Side-chain replacements in a minibinder against a transglycosylase SLT domain protein

Our target is a transglycosylase SLT domain-containing protein from Enterobacterales, or possibly one domain of it. The site is a group of helices and neighboring loops, with both nonpolar and charged side chains.

Target sequence: MRSLMALILLSAVFHSQPTEAYCFNIAGEKNRIDPLLLKSIAIQESNLNQHAINLSGNKLKRSKDYGLMQINSLHIPQLKKKGIIKTERDLLNKPCLNVQIAAEILSQHLHICGRNWECLGSYNAGFARSQKRTREIYAKKIRKIYTTLYHERKSRKNENAHYLANVKMVR

Starting minibinder, 74 residues: MSLGFMNILLAYYFKNFFQAGKEMEEDDELSEEEKERRRKVYRKMKKLQKIFKKNGELTEPEIEELVELMRQLL

Structure prediction before any mutation:
């Protein structure tokens, strides 16, 4: 019984932290992107469902979007060639890898277009002149989610500082 | 920024921009002068695409040239 209970506890610990397993902080720091912006995109794209698959494109050129950040299947041949993924299933089963790939993609889009909200929309709609409205609409959706998450982070920091101060005073 | 990671994205960028070029030819809001400026940019991008298809990648200077060409179309 003791060895079985130890196995159960270890398993529970390994499965209890899905947000850290997504690597928003690591990917954001590496690419100089606010991790909350990456999380905002994940919420908009997949509602944080690492197994999400959606159809993309028009009737002439169909593609699929995979996982937390909805990585487009057009990237898969080069991701395989460079050894970053083995199959497209890695984009679902490895959510940290999915987020890191997406952060690199977003970093490149901002490098090409500029570090502003309108250019963020190119993650969704690309760079065509005809897609300007689509980019703006997408950017507004992300900005709304981001503002919510930003205020939640600020509130948690205030609560943590208050808790720590109370603990020190009791001692 | 990883310029080396840009090589992974090149097929996407070429496809996205050349599709926009096809749409541009039918855009009545663009002057013929502006369309011709854009055609010159697309011709240079096509040369880079041929290099990419032949070599499987672009060098760092070629990637920087491609980024500058893309900016001229934004």
């Amino acid at each position: 019984m003791r060895s079985l209970m130890a196995l159960i506890l270890l398993s529970a610990v390994f499965h209890s932290q899905p947000t850290e397993a997504y690597c928003f902080n690591i990917a954001g720091e590496k690419n100089r992107i606010d991790p909350l912006l990456l999380k905002s995109i994940a919420i908009q794209e997949s509602n944080l469902n690492q197994h999400a698959i959606n159809l993309s494109g028009n009737k002439l050129k169909r593609s699929k979007d995979y996982g937390l950040m909805q990585i487009n299947s057009l990237h898969i041949p080069q991701l395989k060639k460079k050894g970053i993924i083995k199959t497209e299933r890695d984009l679902l089963n490895k959510p940290c890898l999915n987020v890191q790939i997406a952060a690199e993609i977003l970093s490149q889009h901002l490098h090409i277009c500029g570090r502003n909200w309108e250019c963020l929309g190119s993650y969704n709609a690309g760079f065509a002149r005809s897609q300007k409205r689509t980019r703006e609409i997408y950017a507004k959706k992300i900005r709304k989610i981001y503002t919510t998450l930003y205020h939640e982070r600020k509130s948690r920091k205030n609560e943590n500082a208050h808790y720590l101060a109370n603990v020190k005073m009791v001692r | 920024m990883s310029l080396g990671f840009m090589n992974i994205l090149l097929a996407y960028y070429f496809k996205n921009f050349f599709q926009a070029g096809k749409e541009m030819e039918e855009d009545d809001e663009l002057s013929e002068e502006e369309k011709e400026r854009r055609r010159k940019v697309y011709r240079k991008m096509k040369k880079l695409q041929k290099i990419f298809k032949k070599n499987g990648e672009l060098t760092e200077p070629e990637i920087e040239e491609l980024v500058e060409l893309m900016r001229q179309l934004l």

Nothing here is measured: every structure and every effect on binding is a computational prediction. We compare each mutant with the reference, the best design so far, beginning with the starting sequence. All replacements are in the binder.

1. We begin with Met6 to Ile, Phe52 to Tyr and Leu74 to Lys, a combination the calculation strongly disfavors. Tyr52 gains a hydrogen bond to target Gln78, but Ile6 only grazes target Gln108 and Ile112, where methionine packs. At the binder's tip, Lys74 holds target Cys113 but gives up Ile112 and Phe127. Lost nonpolar packing may be the cost, though we cannot blame any one replacement.

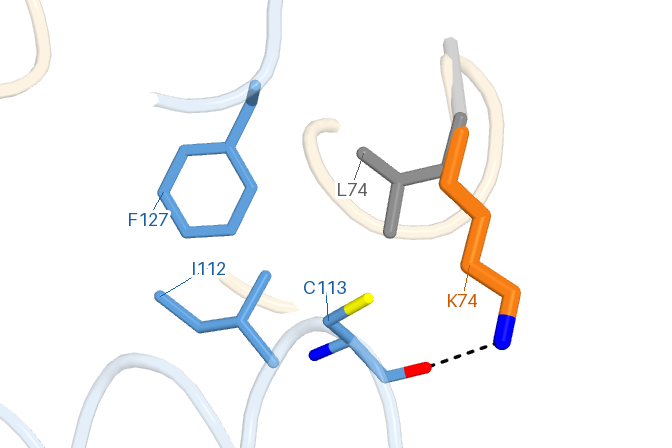
Binder Leu74 to Lys, with the old side chain gray, the new one orange, and target Ile112, Cys113 and Phe127 blue. The close-ups each come from a single predicted structure, whose polar contacts are dashed; the text goes by what most predictions agree on, which may be fewer bonds.

2. Arg71 to Ser is strongly disfavored. From the third helix, arginine hydrogen-bonds to the backbone of target His111 and Ile112, which serine is probably too short to do. Elsewhere, binder Glu57 loses its salt bridge with target Lys82.

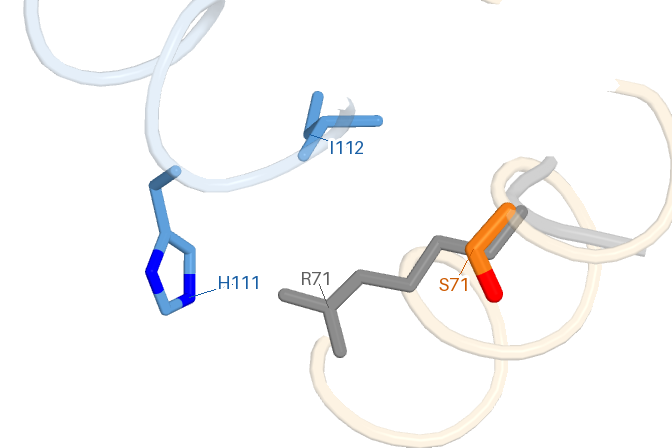
Binder Arg71 to Ser, beside target His111 and Ile112.

3. Met1 to Gln, Phe5 to Val and Glu57 to Asp together fall far behind the reference. Gln1 trades packing on target Gln108 and His111 for a backbone hydrogen bond to Lys30. Val5 keeps target Glu104 but loses Ile101, while Asp57 preserves the salt bridge. Reduced packing near the binder's amino terminus is a plausible cause.

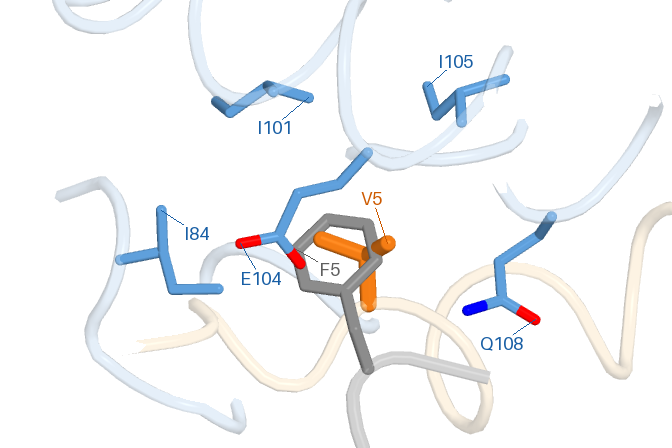
Binder Phe5 to Val, among target Ile84, Ile101, Glu104, Ile105 and Gln108.

4. Next is Arg38 to Trp, which the calculation heavily disfavors. This second-helix arginine lies near target Arg129, so removing its charge might be expected to relieve repulsion. Yet the mutant cannot be placed reliably on the target, and the contacts do not tell us why.

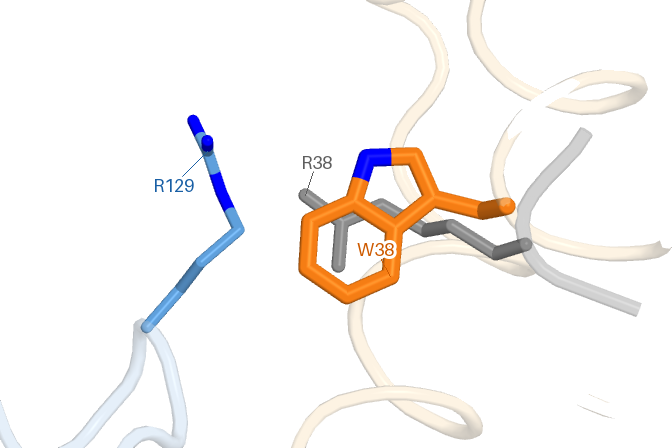
Binder Arg38 to Trp, with target Arg129.

5. The mutant with Met1 to Phe, Leu3 to Tyr and Leu74 to Glu is disfavored by a wide margin. Phe1 keeps methionine's partners, and position 3 has no lasting target contact either way. Glu74, however, leaves target Ile112 and Phe127 and only brushes Cys113. As with lysine, a charge may suit this nonpolar patch poorly, though neither is tested alone.

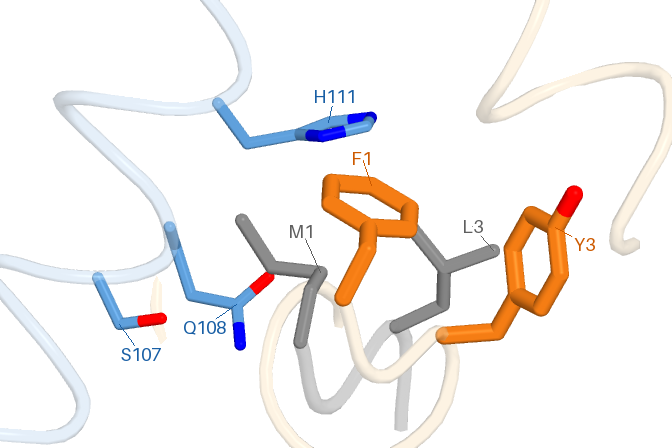
Binder Met1 to Phe and Leu3 to Tyr, with target Ser107, Gln108 and His111.

6. Leu9 to Pro is favored by the calculation and becomes the reference. In the first helix, leucine lies against target His75, Ile105 and Gln108, whereas proline keeps only Gln108. Around it, binder Phe5 gains target Ile105, Ile8 gains a backbone hydrogen bond to target His75, and Tyr12 reaches target Asn72, while some other packing is lost. Proline usually strains a helix, so the benefit may come from a local adjustment of its neighbors.

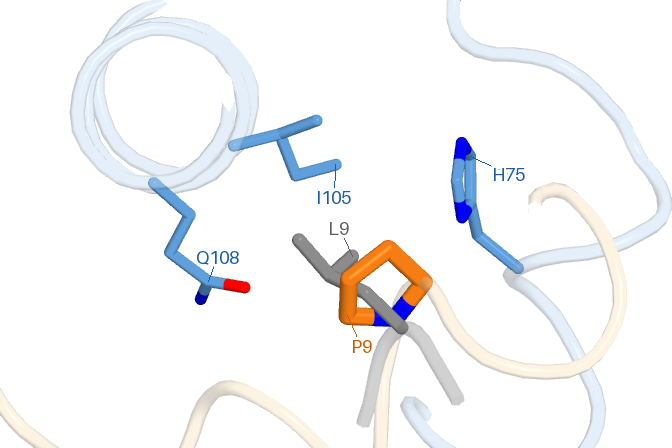
Binder Leu9 to Pro, facing target His75, Ile105 and Gln108.

7. Ala20 to Asp is strongly disfavored against this new reference. Alanine, farther along the first helix, rests on target Ala128. Aspartate keeps that contact, packs against target Arg129 and hydrogen-bonds to its backbone, but binder Phe5 and Ile8 lose contacts. Perhaps accommodating a larger side chain here unsettles the other end of the helix.

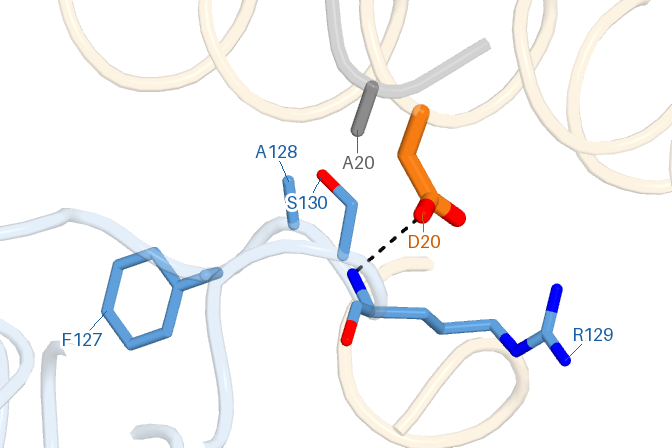
Binder Ala20 to Asp, beside target Phe127, Ala128, Arg129 and Ser130.

8. At the same position, Ala20 to Val is also heavily disfavored. The calculation finds no dependable placement, so we have no new contacts to read. With both a charged and a nonpolar replacement faring badly, limited room beside target Ala128 is a reasonable inference.

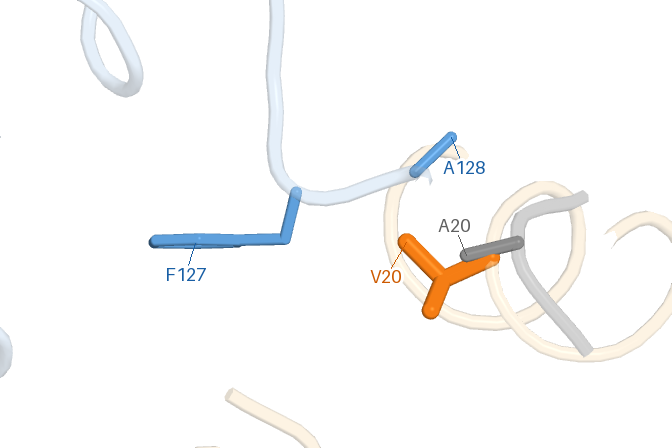
Binder Ala20 to Val, laid onto the reference pose beside target Phe127 and Ala128.

9. Now take Ala11 to Pro, which the calculation favors and we carry forward. Alanine hardly reaches the target's Leu74, whereas proline sits against target Gln78. Binder Asn7 gains a backbone hydrogen bond to that glutamine, and binder Tyr13 engages target Gln108 and His109, although some contacts gained with Pro9 disappear. The ring may add useful packing while altering how the first helix lies.

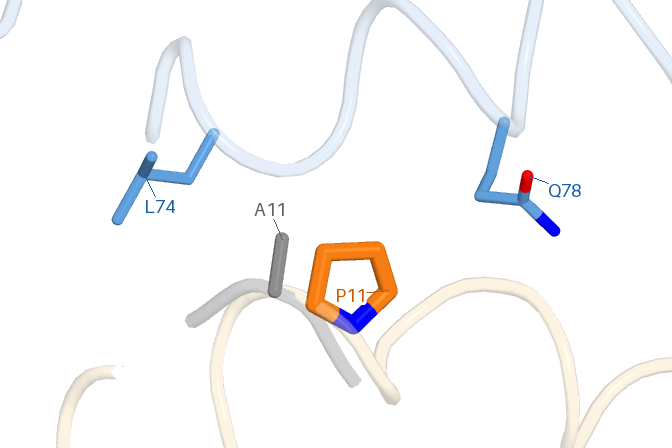
Binder Ala11 to Pro, with target Leu74 and Gln78.

10. Combining Ile8 to Tyr, Tyr13 to Val and Asp27 to Trp gives a strongly disfavored mutant. Tyr8 finds a hydrogen bond to target Glu104, but Val13 loses tyrosine's hydrogen bond to target Gln108 and its packing on His109, Ile112 and Phe127. Trp27 forfeits the salt bridge with target Arg129, and the binder shifts. The losses probably outweigh the gains, but we cannot apportion them.

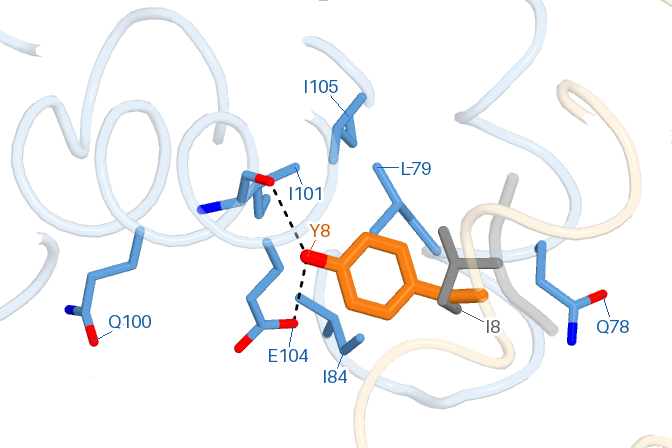
Binder Ile8 to Tyr, among target residues including Gln78, Leu79, Ile84, Ile101 and Glu104.

11. Ser2 to Asn is neither favored nor disfavored, so the reference stands. Both small polar side chains merely skim target Glu104 from the binder's opening loop, which fits the neutral result.

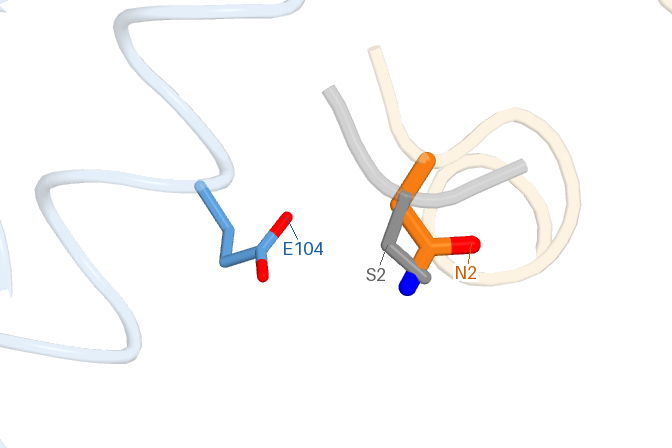
Binder Ser2 to Asn, near target Glu104.

12. With Arg71 to Asp, the calculation comes down heavily against the mutant. In place of arginine's hydrogen bonds to the backbone of target His111 and Ile112, we get no trustworthy arrangement of the complex. Taken with serine, this suggests that the position needs a long hydrogen-bond donor.

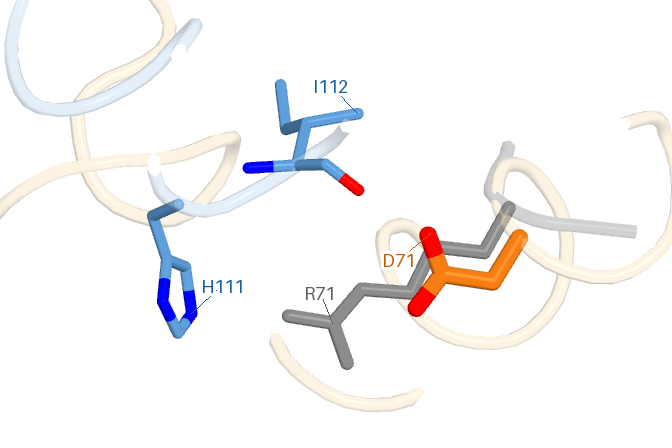
Binder Arg71 to Asp, laid onto the reference pose beside target His111 and Ile112.

13. Ser2 to Asn, Pro9 to Leu and Glu26 to His are favored together, and all enter the reference. Asn2 now packs against target Glu104 and hydrogen-bonds to it. Leu9 recovers target His75 and Ile105, while position 26 has no stable contact before or after. Leucine may fit better now that Pro11 is present, but this mutant does not isolate that effect.

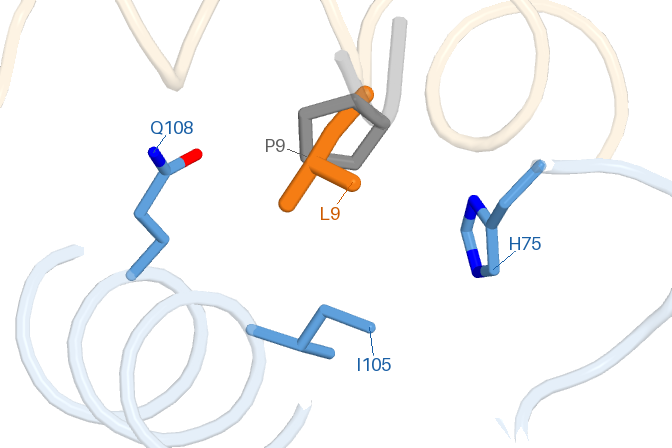
Binder Pro9 to Leu, facing target His75, Ile105 and Gln108.

14. Leu74 to Ile comes out about level and is not kept. At the binder's tip, isoleucine retains target Cys113 and Phe127 but loses Ile112. A similar nonpolar side chain apparently covers enough of the patch.

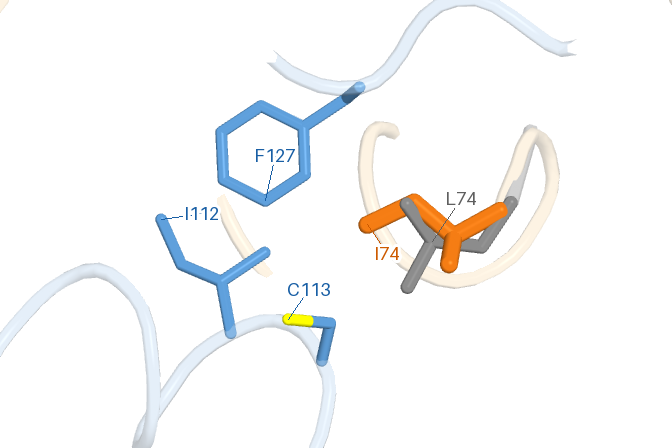
Binder Leu74 to Ile, beside target Ile112, Cys113 and Phe127.

15. For Asn7 to Ser, the calculation has no real preference, and asparagine stays. The hydrogen bond from this first-helix position to target Gln78 survives, presumably because it uses the binder's backbone.

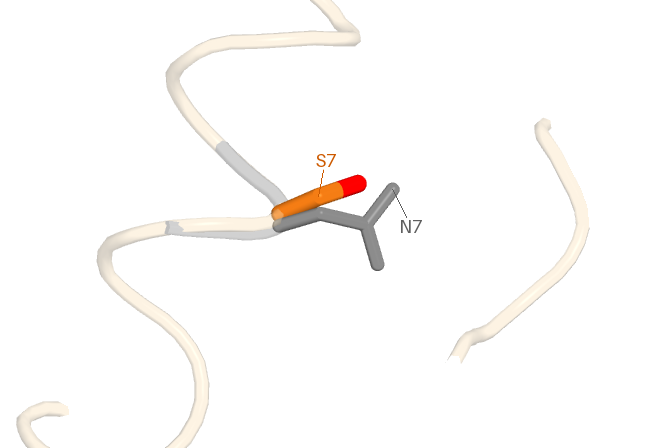
Binder Asn7 to Ser, with no target residue close enough to be drawn.

16. Lys15 to Asp makes little difference and leaves the reference in place. Both side chains pack from the first helix against the target's Leu74, and aspartate adds a salt bridge with target Lys61. That gain may be offset as binder Leu9 loses target His75 and binder Tyr13 loses its hydrogen bond to target Gln108.

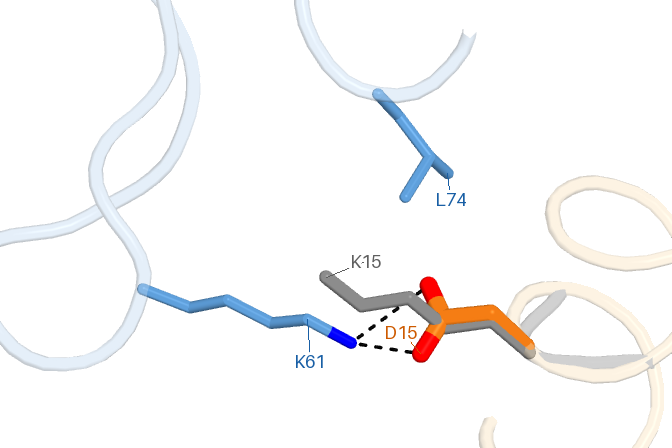
Binder Lys15 to Asp, with target Lys61 and Leu74.

The best design overall is mutant 13, which the calculation strongly favors over the start and whose interface is predicted with confidence. It carries Ser2 to Asn, Ala11 to Pro and Glu26 to His, with position 9 back at leucine.

Final sequence: MNLGFMNILLPYYFKNFFQAGKEMEHDDELSEEEKERRRKVYRKMKKLQKIFKKNGELTEPEIEELVELMRQLL

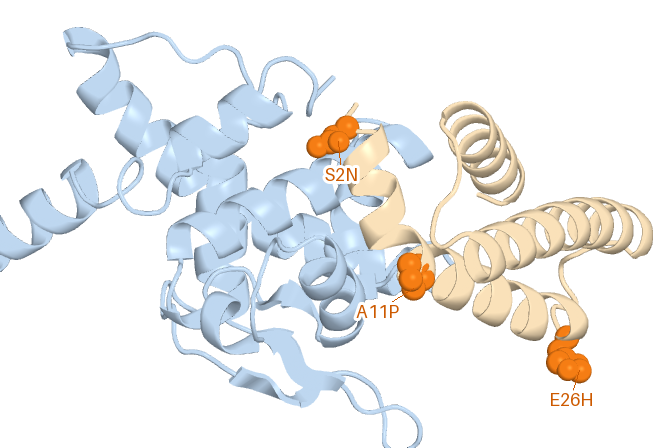
The final complex, with the target pale blue, the binder pale orange, and side chains that differ from the start as orange spheres.

So what does this target want? The predictions favor a first helix that lays large side chains across the site: binder Phe5, Ile8 and Leu9 toward target Leu79, Ile84, Ile101 and Ile105, and binder Tyr12 and Tyr13 around target His109. They favor proline at position 11, against target Gln78, and a small alanine at position 20. Binder Asn2 and Asp27 supply polar partners for target Glu104 and Arg129, though their individual value is not established. At the binder's far end, the preference is for arginine at 71, reaching the target backbone, and leucine or isoleucine at 74.

The predictions argue against enlarging position 20, shortening position 71 or placing tryptophan at 38. Less directly, through combined replacements, they discourage a charge at 74 and the loss of aromatic rings at 5 and 13. An added hydrogen bond or salt bridge does not by itself guarantee better predicted binding.